A tyrosine sits on a loop of the target, an acylphosphatase from Methylococcaceae, close to a lysine-bearing helix and a second loop with two leucines. A 92-residue helical minibinder is modelled against this surface. All structures and binding effects here are model predictions, so experiments might show something different.

Target sequence: MNTIHIIVSGRVQGVYFRAHTKKQAIKQGITGFVSNKKDGSVEIVACANQQSLDSFVSWCNKGPLLAKVSNVLVNDHSITESFTQFEIR

Starting binder: MSKKEFLKEALDDHIEVIEDFIEGIKKGEVTDDYDELEREAERNLVELEQLLEKIKKDKDGDEEAIEKLEELIEKQKEAISLLRELIKKKKQ

Predicted structure:
Amino acid sequence: MNTIHIIVSGRVQGVYFRAHTKKQAIKQGITGFVSNKKDGSVEIVACANQQSLDSFVSWCNKGPLLAKVSNVLVNDHSITESFTQFEIR
Amino acid sequence: MSKKEFLKEALDDHIEVIEDFIEGIKKGEVTDDYDELEREAERNLVELEQLLEKIKKDKDGDEEAIEKLEELIEKQKEAISLLRELIKKKKQ
């Protein structure tokens, strides 16, 4: 199990990005959260096995149908918070 | 694996997302800024209609994908209508 921090930039707010992220995370067994940031980006914290995280990051680079993703920044998340579900915050 | 399969899966996912949104509006569970949501929904409708025009012109066009996109467009219109009703109620 590993936890990563993802920042998705582009035209990514107002296109149901958070709802799509939650559906994708549930499909892939990912826990954590997604939120909109004030700068127009989407923030995701995702916890799963590495194979699931790699697939999930690949999805983030595409995004939902109406999104135009310009950049996906991924870092290891050093916080030890445990998650039991995937939330929209 | 195929581009056609990815598009149809994306359309199915989006139909589910918009259906959940519509149900939330009907149940009074949507508490965000209705004016902003309505503007976003109108912009999204324009994008969906442009996508529909684009895939209808593609010689490799998938009739099933066209049908799903038409369904999605109708649901987007329903969401807009419901949001407009909420905006009217708030201004009374």

The binder's first helix lies along target Tyr16, Ala19, His20, Lys23 and Lys27. Its second meets target Arg11, Gly14, Leu65 and Leu66, and its third reaches Tyr16. Mutations are always in the binder, and each variant is built on and compared with the running best, initially the starting design.

Is H14I/F21V/E47Y predicted to be a stronger binder, a weaker one, or unchanged? Weaker. In the first helix, Ile14 settles against target Leu65 and Leu66 but gives up the histidine's contact with Tyr16 and hydrogen bond to His20. The smaller Val21 only grazes Tyr16. In the second helix, Tyr47 trades a salt bridge with target Arg11 for packing, which apparently cannot offset the combined losses.

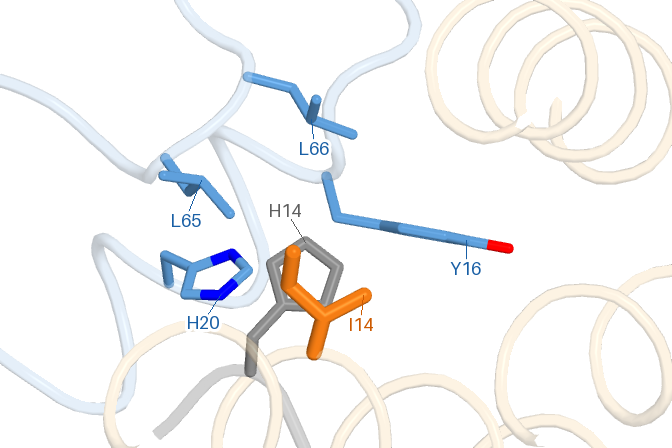
H14I beside target Tyr16, His20, Leu65 and Leu66, with the old side chain gray, the new one orange and target residues blue. Here and below, any dashes link polar atoms that lie close in one sampled model; some don't hold up in repeat predictions, and the text doesn't count them.

Does N44G/E47R help or hurt predicted binding? It hurts badly. Binder Asn44 hydrogen-bonds to the backbone of target Gly14 and rests against Leu66. Glycine loses that bond and most of the packing, and may also loosen the helix. Meanwhile, Arg47 puts a positive charge beside target Arg11, where glutamate offered a negative one. Either change could be costly.

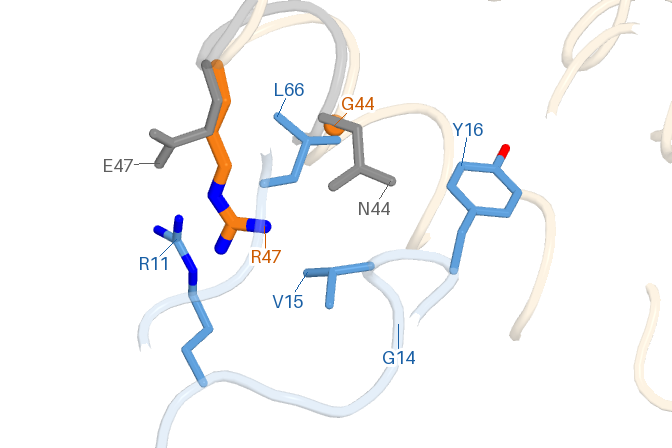
N44G and E47R with target Arg11, Gly14, Val15, Tyr16 and Leu66.

Is the L11E/E40R/L48A variant expected to hold the target as well as before? No, it holds less well in the model. Binder position 11 skims target Leu65 with either side chain, and position 40 still meets Gly14. The clearest loss is in the second helix, where Ala48 hardly reaches target Leu66. Reduced hydrophobic contact is a plausible cause, though it is not tested alone.

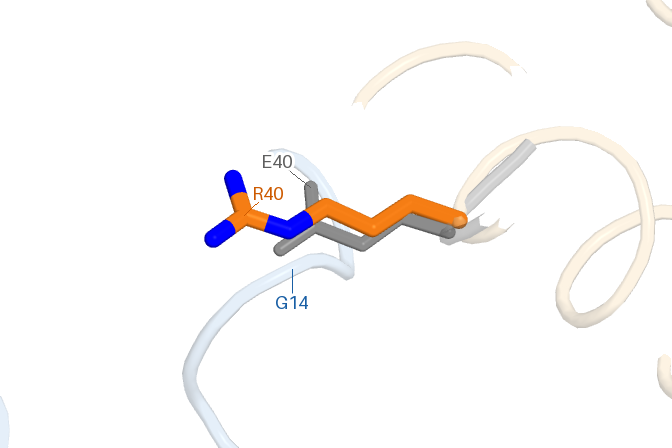
E40R next to target Gly14.

If a binder differs from the running best only by I18V/E67R, how does its predicted affinity compare? It is roughly unchanged. Valine is one carbon smaller than isoleucine and still lies against target Tyr16. Binder position 67, in the third helix, makes no lasting target contact with either charge. The starting design stays.

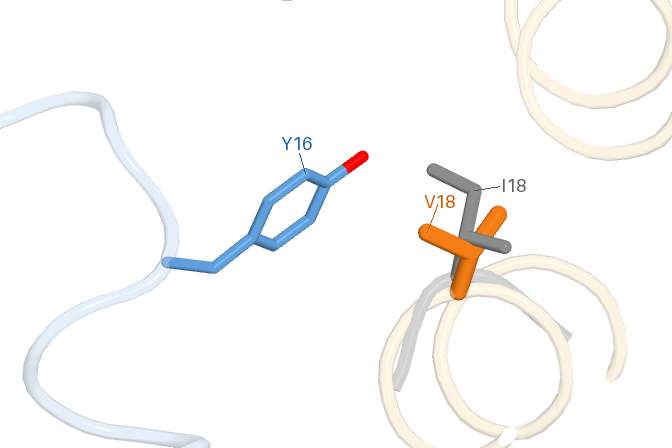
I18V against target Tyr16.

What is the predicted outcome of F6E/E40N? An improvement. Phe6, early in the binder's first helix, scarcely meets target Lys62, whereas glutamate forms a salt bridge with it. Asn40 sheds a negative charge while keeping the contact with target Gly14. The bridge is a tempting explanation, but the mutations arrive together, so neither can claim the gain. Both are carried forward.

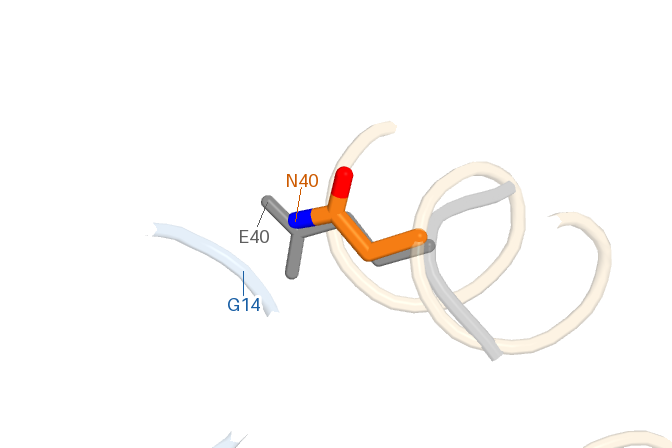
E40N beside target Gly14.

Where does V17A/R43K fall in the predictions: stronger, weaker or no change? Much weaker. Binder Val17 fits among target Tyr16, Ala19 and His20, while alanine reaches only Tyr16. Lys43 keeps a positive charge near target Arg11 but loses arginine's hydrogen bond to the Gly14 backbone. Hydrogen bonds to target His20 and Tyr16 also disappear, suggesting a wider disturbance of the fit.

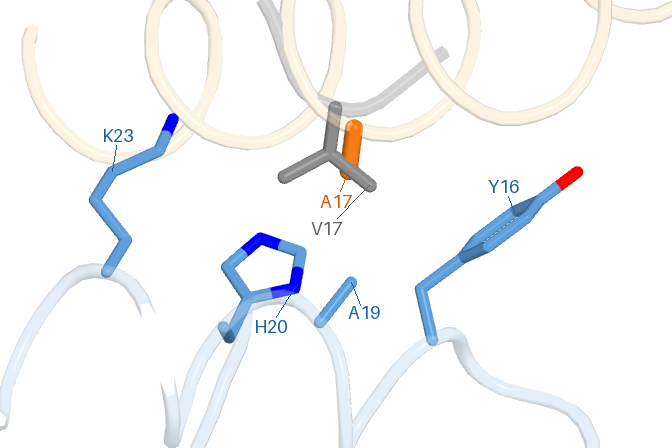
V17A among target Tyr16, Ala19, His20 and Lys23.

Does E6D/V17L/N40K help or hurt in the model? It hurts greatly. The shorter Asp6 loses the bridge to target Lys62, while Lys40 still touches Gly14. Leu17 keeps target Ala19 and His20 but leaves Tyr16, as does binder Phe21. With both a smaller and a larger replacement faring poorly, valine's shape may suit position 17, although each came with other mutations.

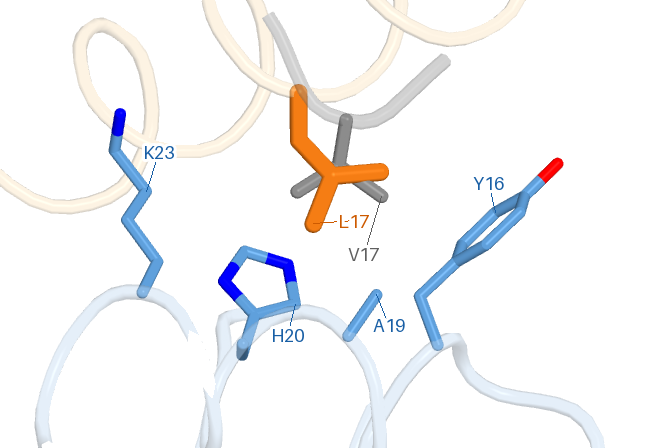
V17L with target Tyr16, Ala19, His20 and Lys23.

Should the E6V/D13H variant hold on as well as the running best? No, its predicted grip is weaker. Val6 has no steady contact with target Lys62. His13 merely brushes the target helix, where aspartate lay against Lys23 and paired with Lys27. Removing acids that face lysines plausibly explains the decline, without showing which matters more.

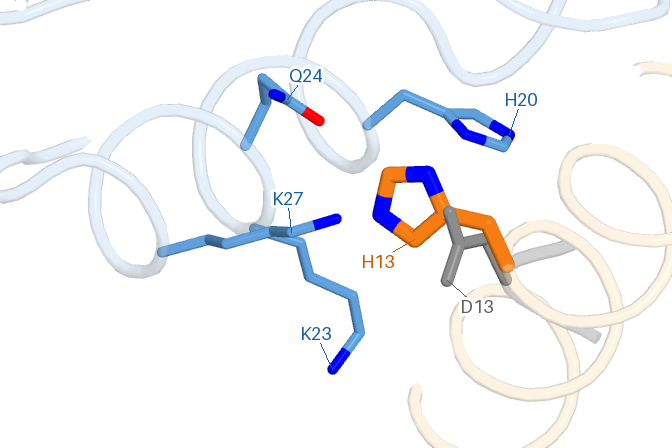
D13H facing target His20, Lys23, Gln24 and Lys27.

Imagine changing only I18M/E47D: how does the computed affinity compare? It is about the same. Flexible, hydrophobic Met18 maintains the packing on target Tyr16, and Asp47 still bridges to Arg11 despite being shorter. Both preserve the existing chemistry, and neither is kept.

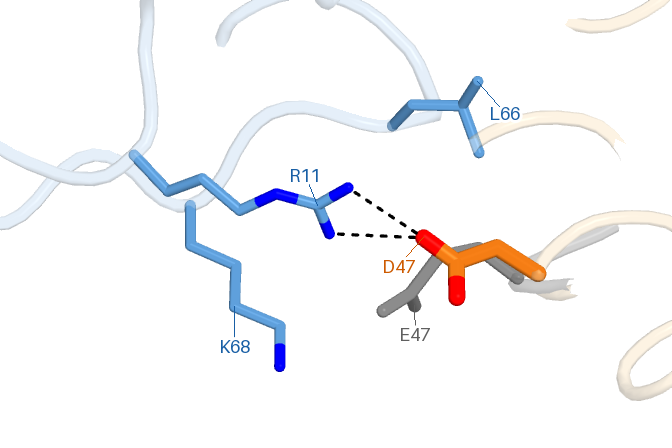
E47D near target Arg11, Leu66 and Lys68.

What does D13W/Q76F do to predicted binding? It brings a large reduction. The mutations remove Asp13's salt bridge to target Lys27 and Gln76's hydrogen bond to target Tyr16, substituting bulky aromatics. The model cannot place this variant with confidence, so its new contacts are unknown and offer no explanation.

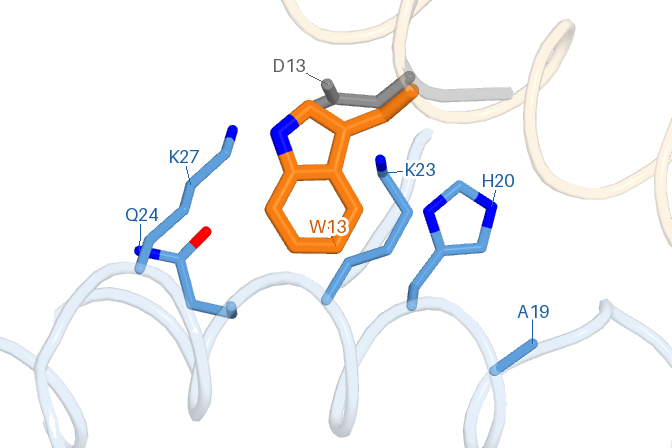
D13W, with the variant laid onto the earlier design's pose, near target Ala19, His20, Lys23, Gln24 and Lys27.

Would the model class E6R/E47Q as stronger, weaker or unchanged? Essentially unchanged, so the running best stands. Arg6 gives up the bridge to target Lys62, and Gln47 replaces the bridge to Arg11 with a hydrogen bond. A neutral polar partner thus seems adequate for Arg11. The result also casts doubt on the Glu6 bridge as the source of the earlier gain.

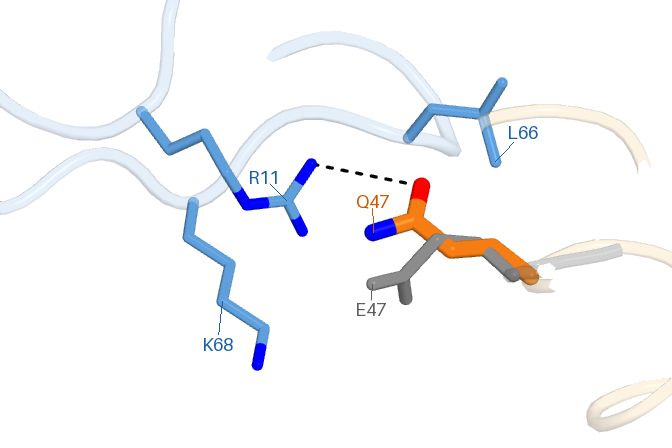
E47Q near target Arg11, Leu66 and Lys68.

Is Q76H/A79M predicted to help or hurt? It helps. In the third helix, His76 retains the hydrogen bond to target Tyr16 and adds packing, while Met79 reaches a ring that alanine did not. Binder Leu37 and Asn44 also gain contacts with this tyrosine. Enclosing it more fully probably outweighs some lost contacts along the first helix. Both mutations join the running best.

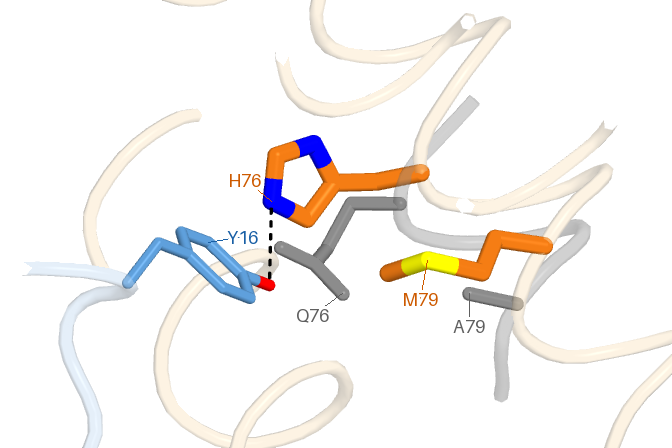
Q76H and A79M around target Tyr16.

Does the L37I/A41Y variant still hold on as well? No, the predicted hold is far weaker. In the second helix, Tyr41 presses on target Tyr16, which alanine only grazed, but Ile37 loses leucine's contact with it, and binder Met79 disengages too. The added ring may crowd an already filled space, or isoleucine's branching may fit poorly.

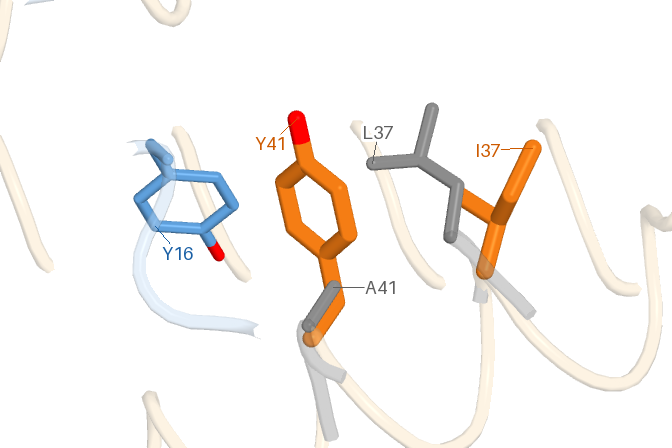
L37I and A41Y beside target Tyr16.

Suppose the only difference is D13W/H14Y/R43L: where does predicted affinity land? Far lower. Trp13 spreads along the target helix but cannot form a salt bridge with Lys27. Tyr14 adds contact with target Leu65, and Leu43 loses the hydrogen bond to the Gly14 backbone. Binder Leu37, Asn44 and His76 all lose interactions with target Tyr16, so the added bulk may displace more useful contacts.

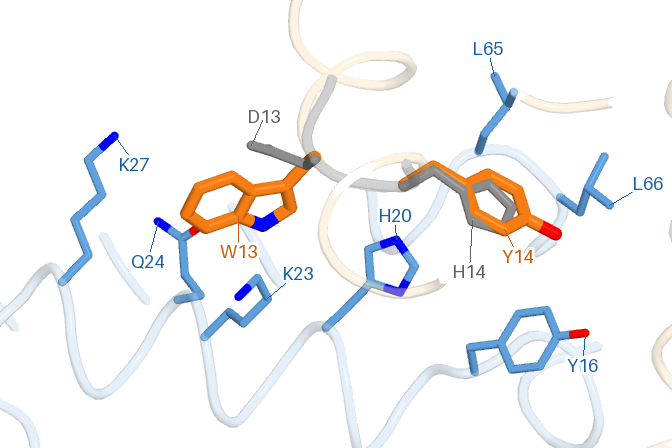
D13W and H14Y with target Tyr16, His20, Lys23, Gln24, Lys27, Leu65 and Leu66.

What is the modelled outcome of D20E/N40G/L72E? A steep reduction. Binder Glu20 preserves a bridge to target Lys23, but Gly40 nearly loses Gly14, and Glu72 loses a faint contact with Leu65. These changes seem small for such a drop. Glycine in the second helix and a charge replacing leucine in the third may destabilize the binder itself.

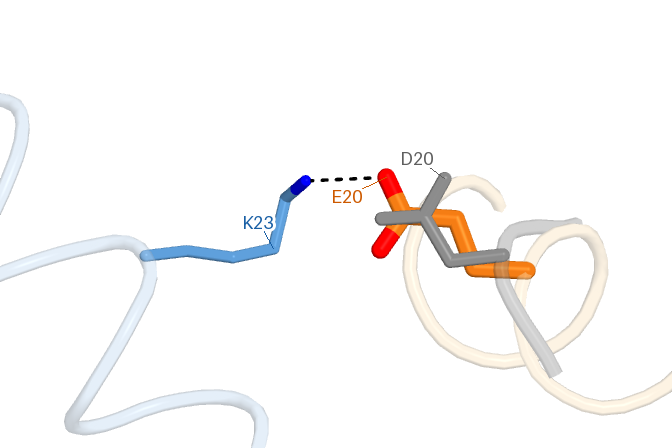
D20E facing target Lys23.

Which prediction fits A10K/H14T/D32E: stronger, weaker or no change? Stronger. Where alanine made no steady contact, Lys10 lies against target Leu65 and hydrogen-bonds to the backbone of Lys62 and Gly63. Binder Leu11 now meets Leu65 too. The smaller Thr14 keeps only target His20, and Glu32, in a binder loop, loses aspartate's bridge to Arg18. The new hold on the target loop is the likeliest benefit, though unproven, and all three mutations are kept.

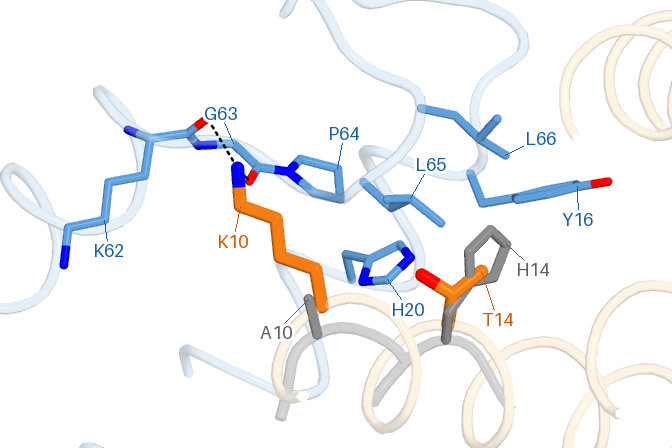
A10K and H14T with target Tyr16, His20 and the stretch from Lys62 to Leu66.

Does E6Q/E16F help or hurt computed binding? Neither, and it is not adopted. Binder position 6 goes from marginal contact with target Lys62 to none that lasts. Phe16 still lies along target Lys23 but cannot pair with its charge. Binder Asp13 switches from Lys27 to Lys23, which may compensate.

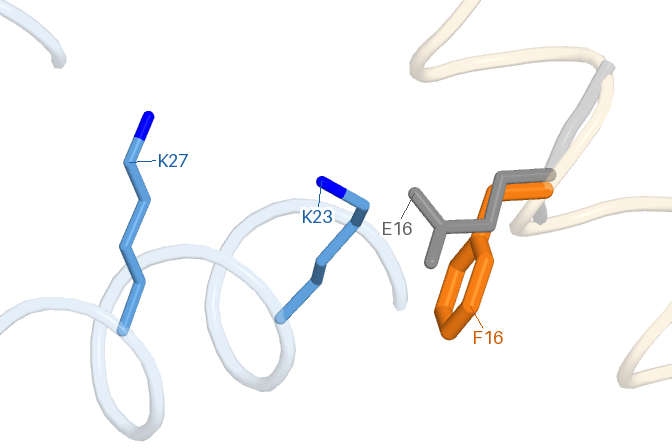
E16F near target Lys23 and Lys27.

Is the N40F/N44D variant predicted to hold on as well as before? No, far less well. Phe40 still touches target Gly14. Asp44 keeps contact with Leu66 but loses asparagine's hydrogen bonds to the Gly14 backbone and Tyr16. Aspartate lacks the amide's hydrogen donor and is costly to bury, a plausible explanation, although phenylalanine may contribute.

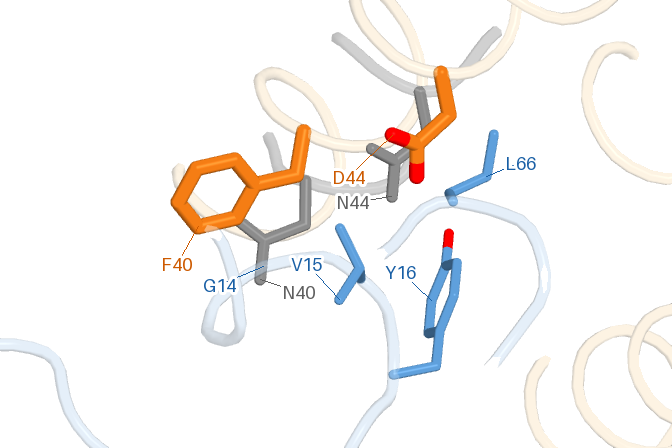
N40F and N44D with target Gly14, Val15, Tyr16 and Leu66.

The best design overall carries F6E/A10K/H14T/D32E/E40N/Q76H/A79M. It is predicted to bind far better than the starting design, with a confidently modelled interface.

Final binder: MSKKEELKEKLDDTIEVIEDFIEGIKKGEVTEDYDELERNAERNLVELEQLLEKIKKDKDGDEEAIEKLEELIEKHKEMISLLRELIKKKKQ

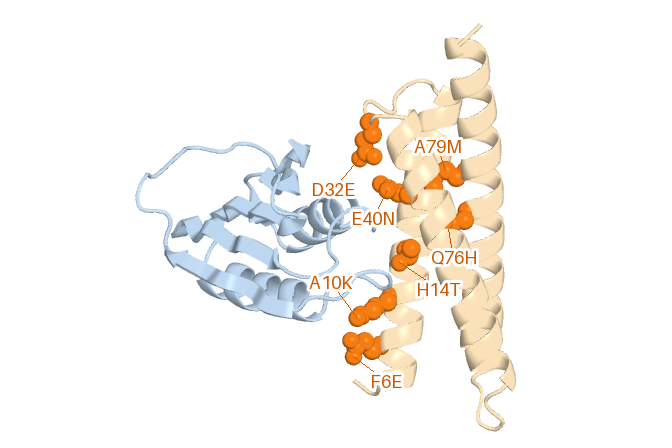
The whole final complex, with the target pale blue, the binder pale orange and side chains that differ from the start as orange spheres.

The predictions favor a binder that surrounds target Tyr16 from all three helices, using hydrophobic side chains at 17, 18, 21, 37 and 79 and hydrogen-bonding ones at 44 and 76. Valine appears to suit 17 and asparagine 44, while 18 accepts valine or methionine as well as isoleucine. The target's leucine loop is served by binder Leu11, Leu48 and Lys10, whose long side chain both packs and bonds to the backbone.

Around this core, the predictions favor Asp13 and Asp20 facing the target's helical lysines, and an acid or amide at 47 facing Arg11. The charges at binder positions 6 and 16 seem negotiable. Changes to avoid, all judged in combination with others, include glycine at 40 or 44, aspartate at 44, arginine at 47, shrinking 17, 21 or 48, and bulky aromatics at 13, 14, 41 or 76.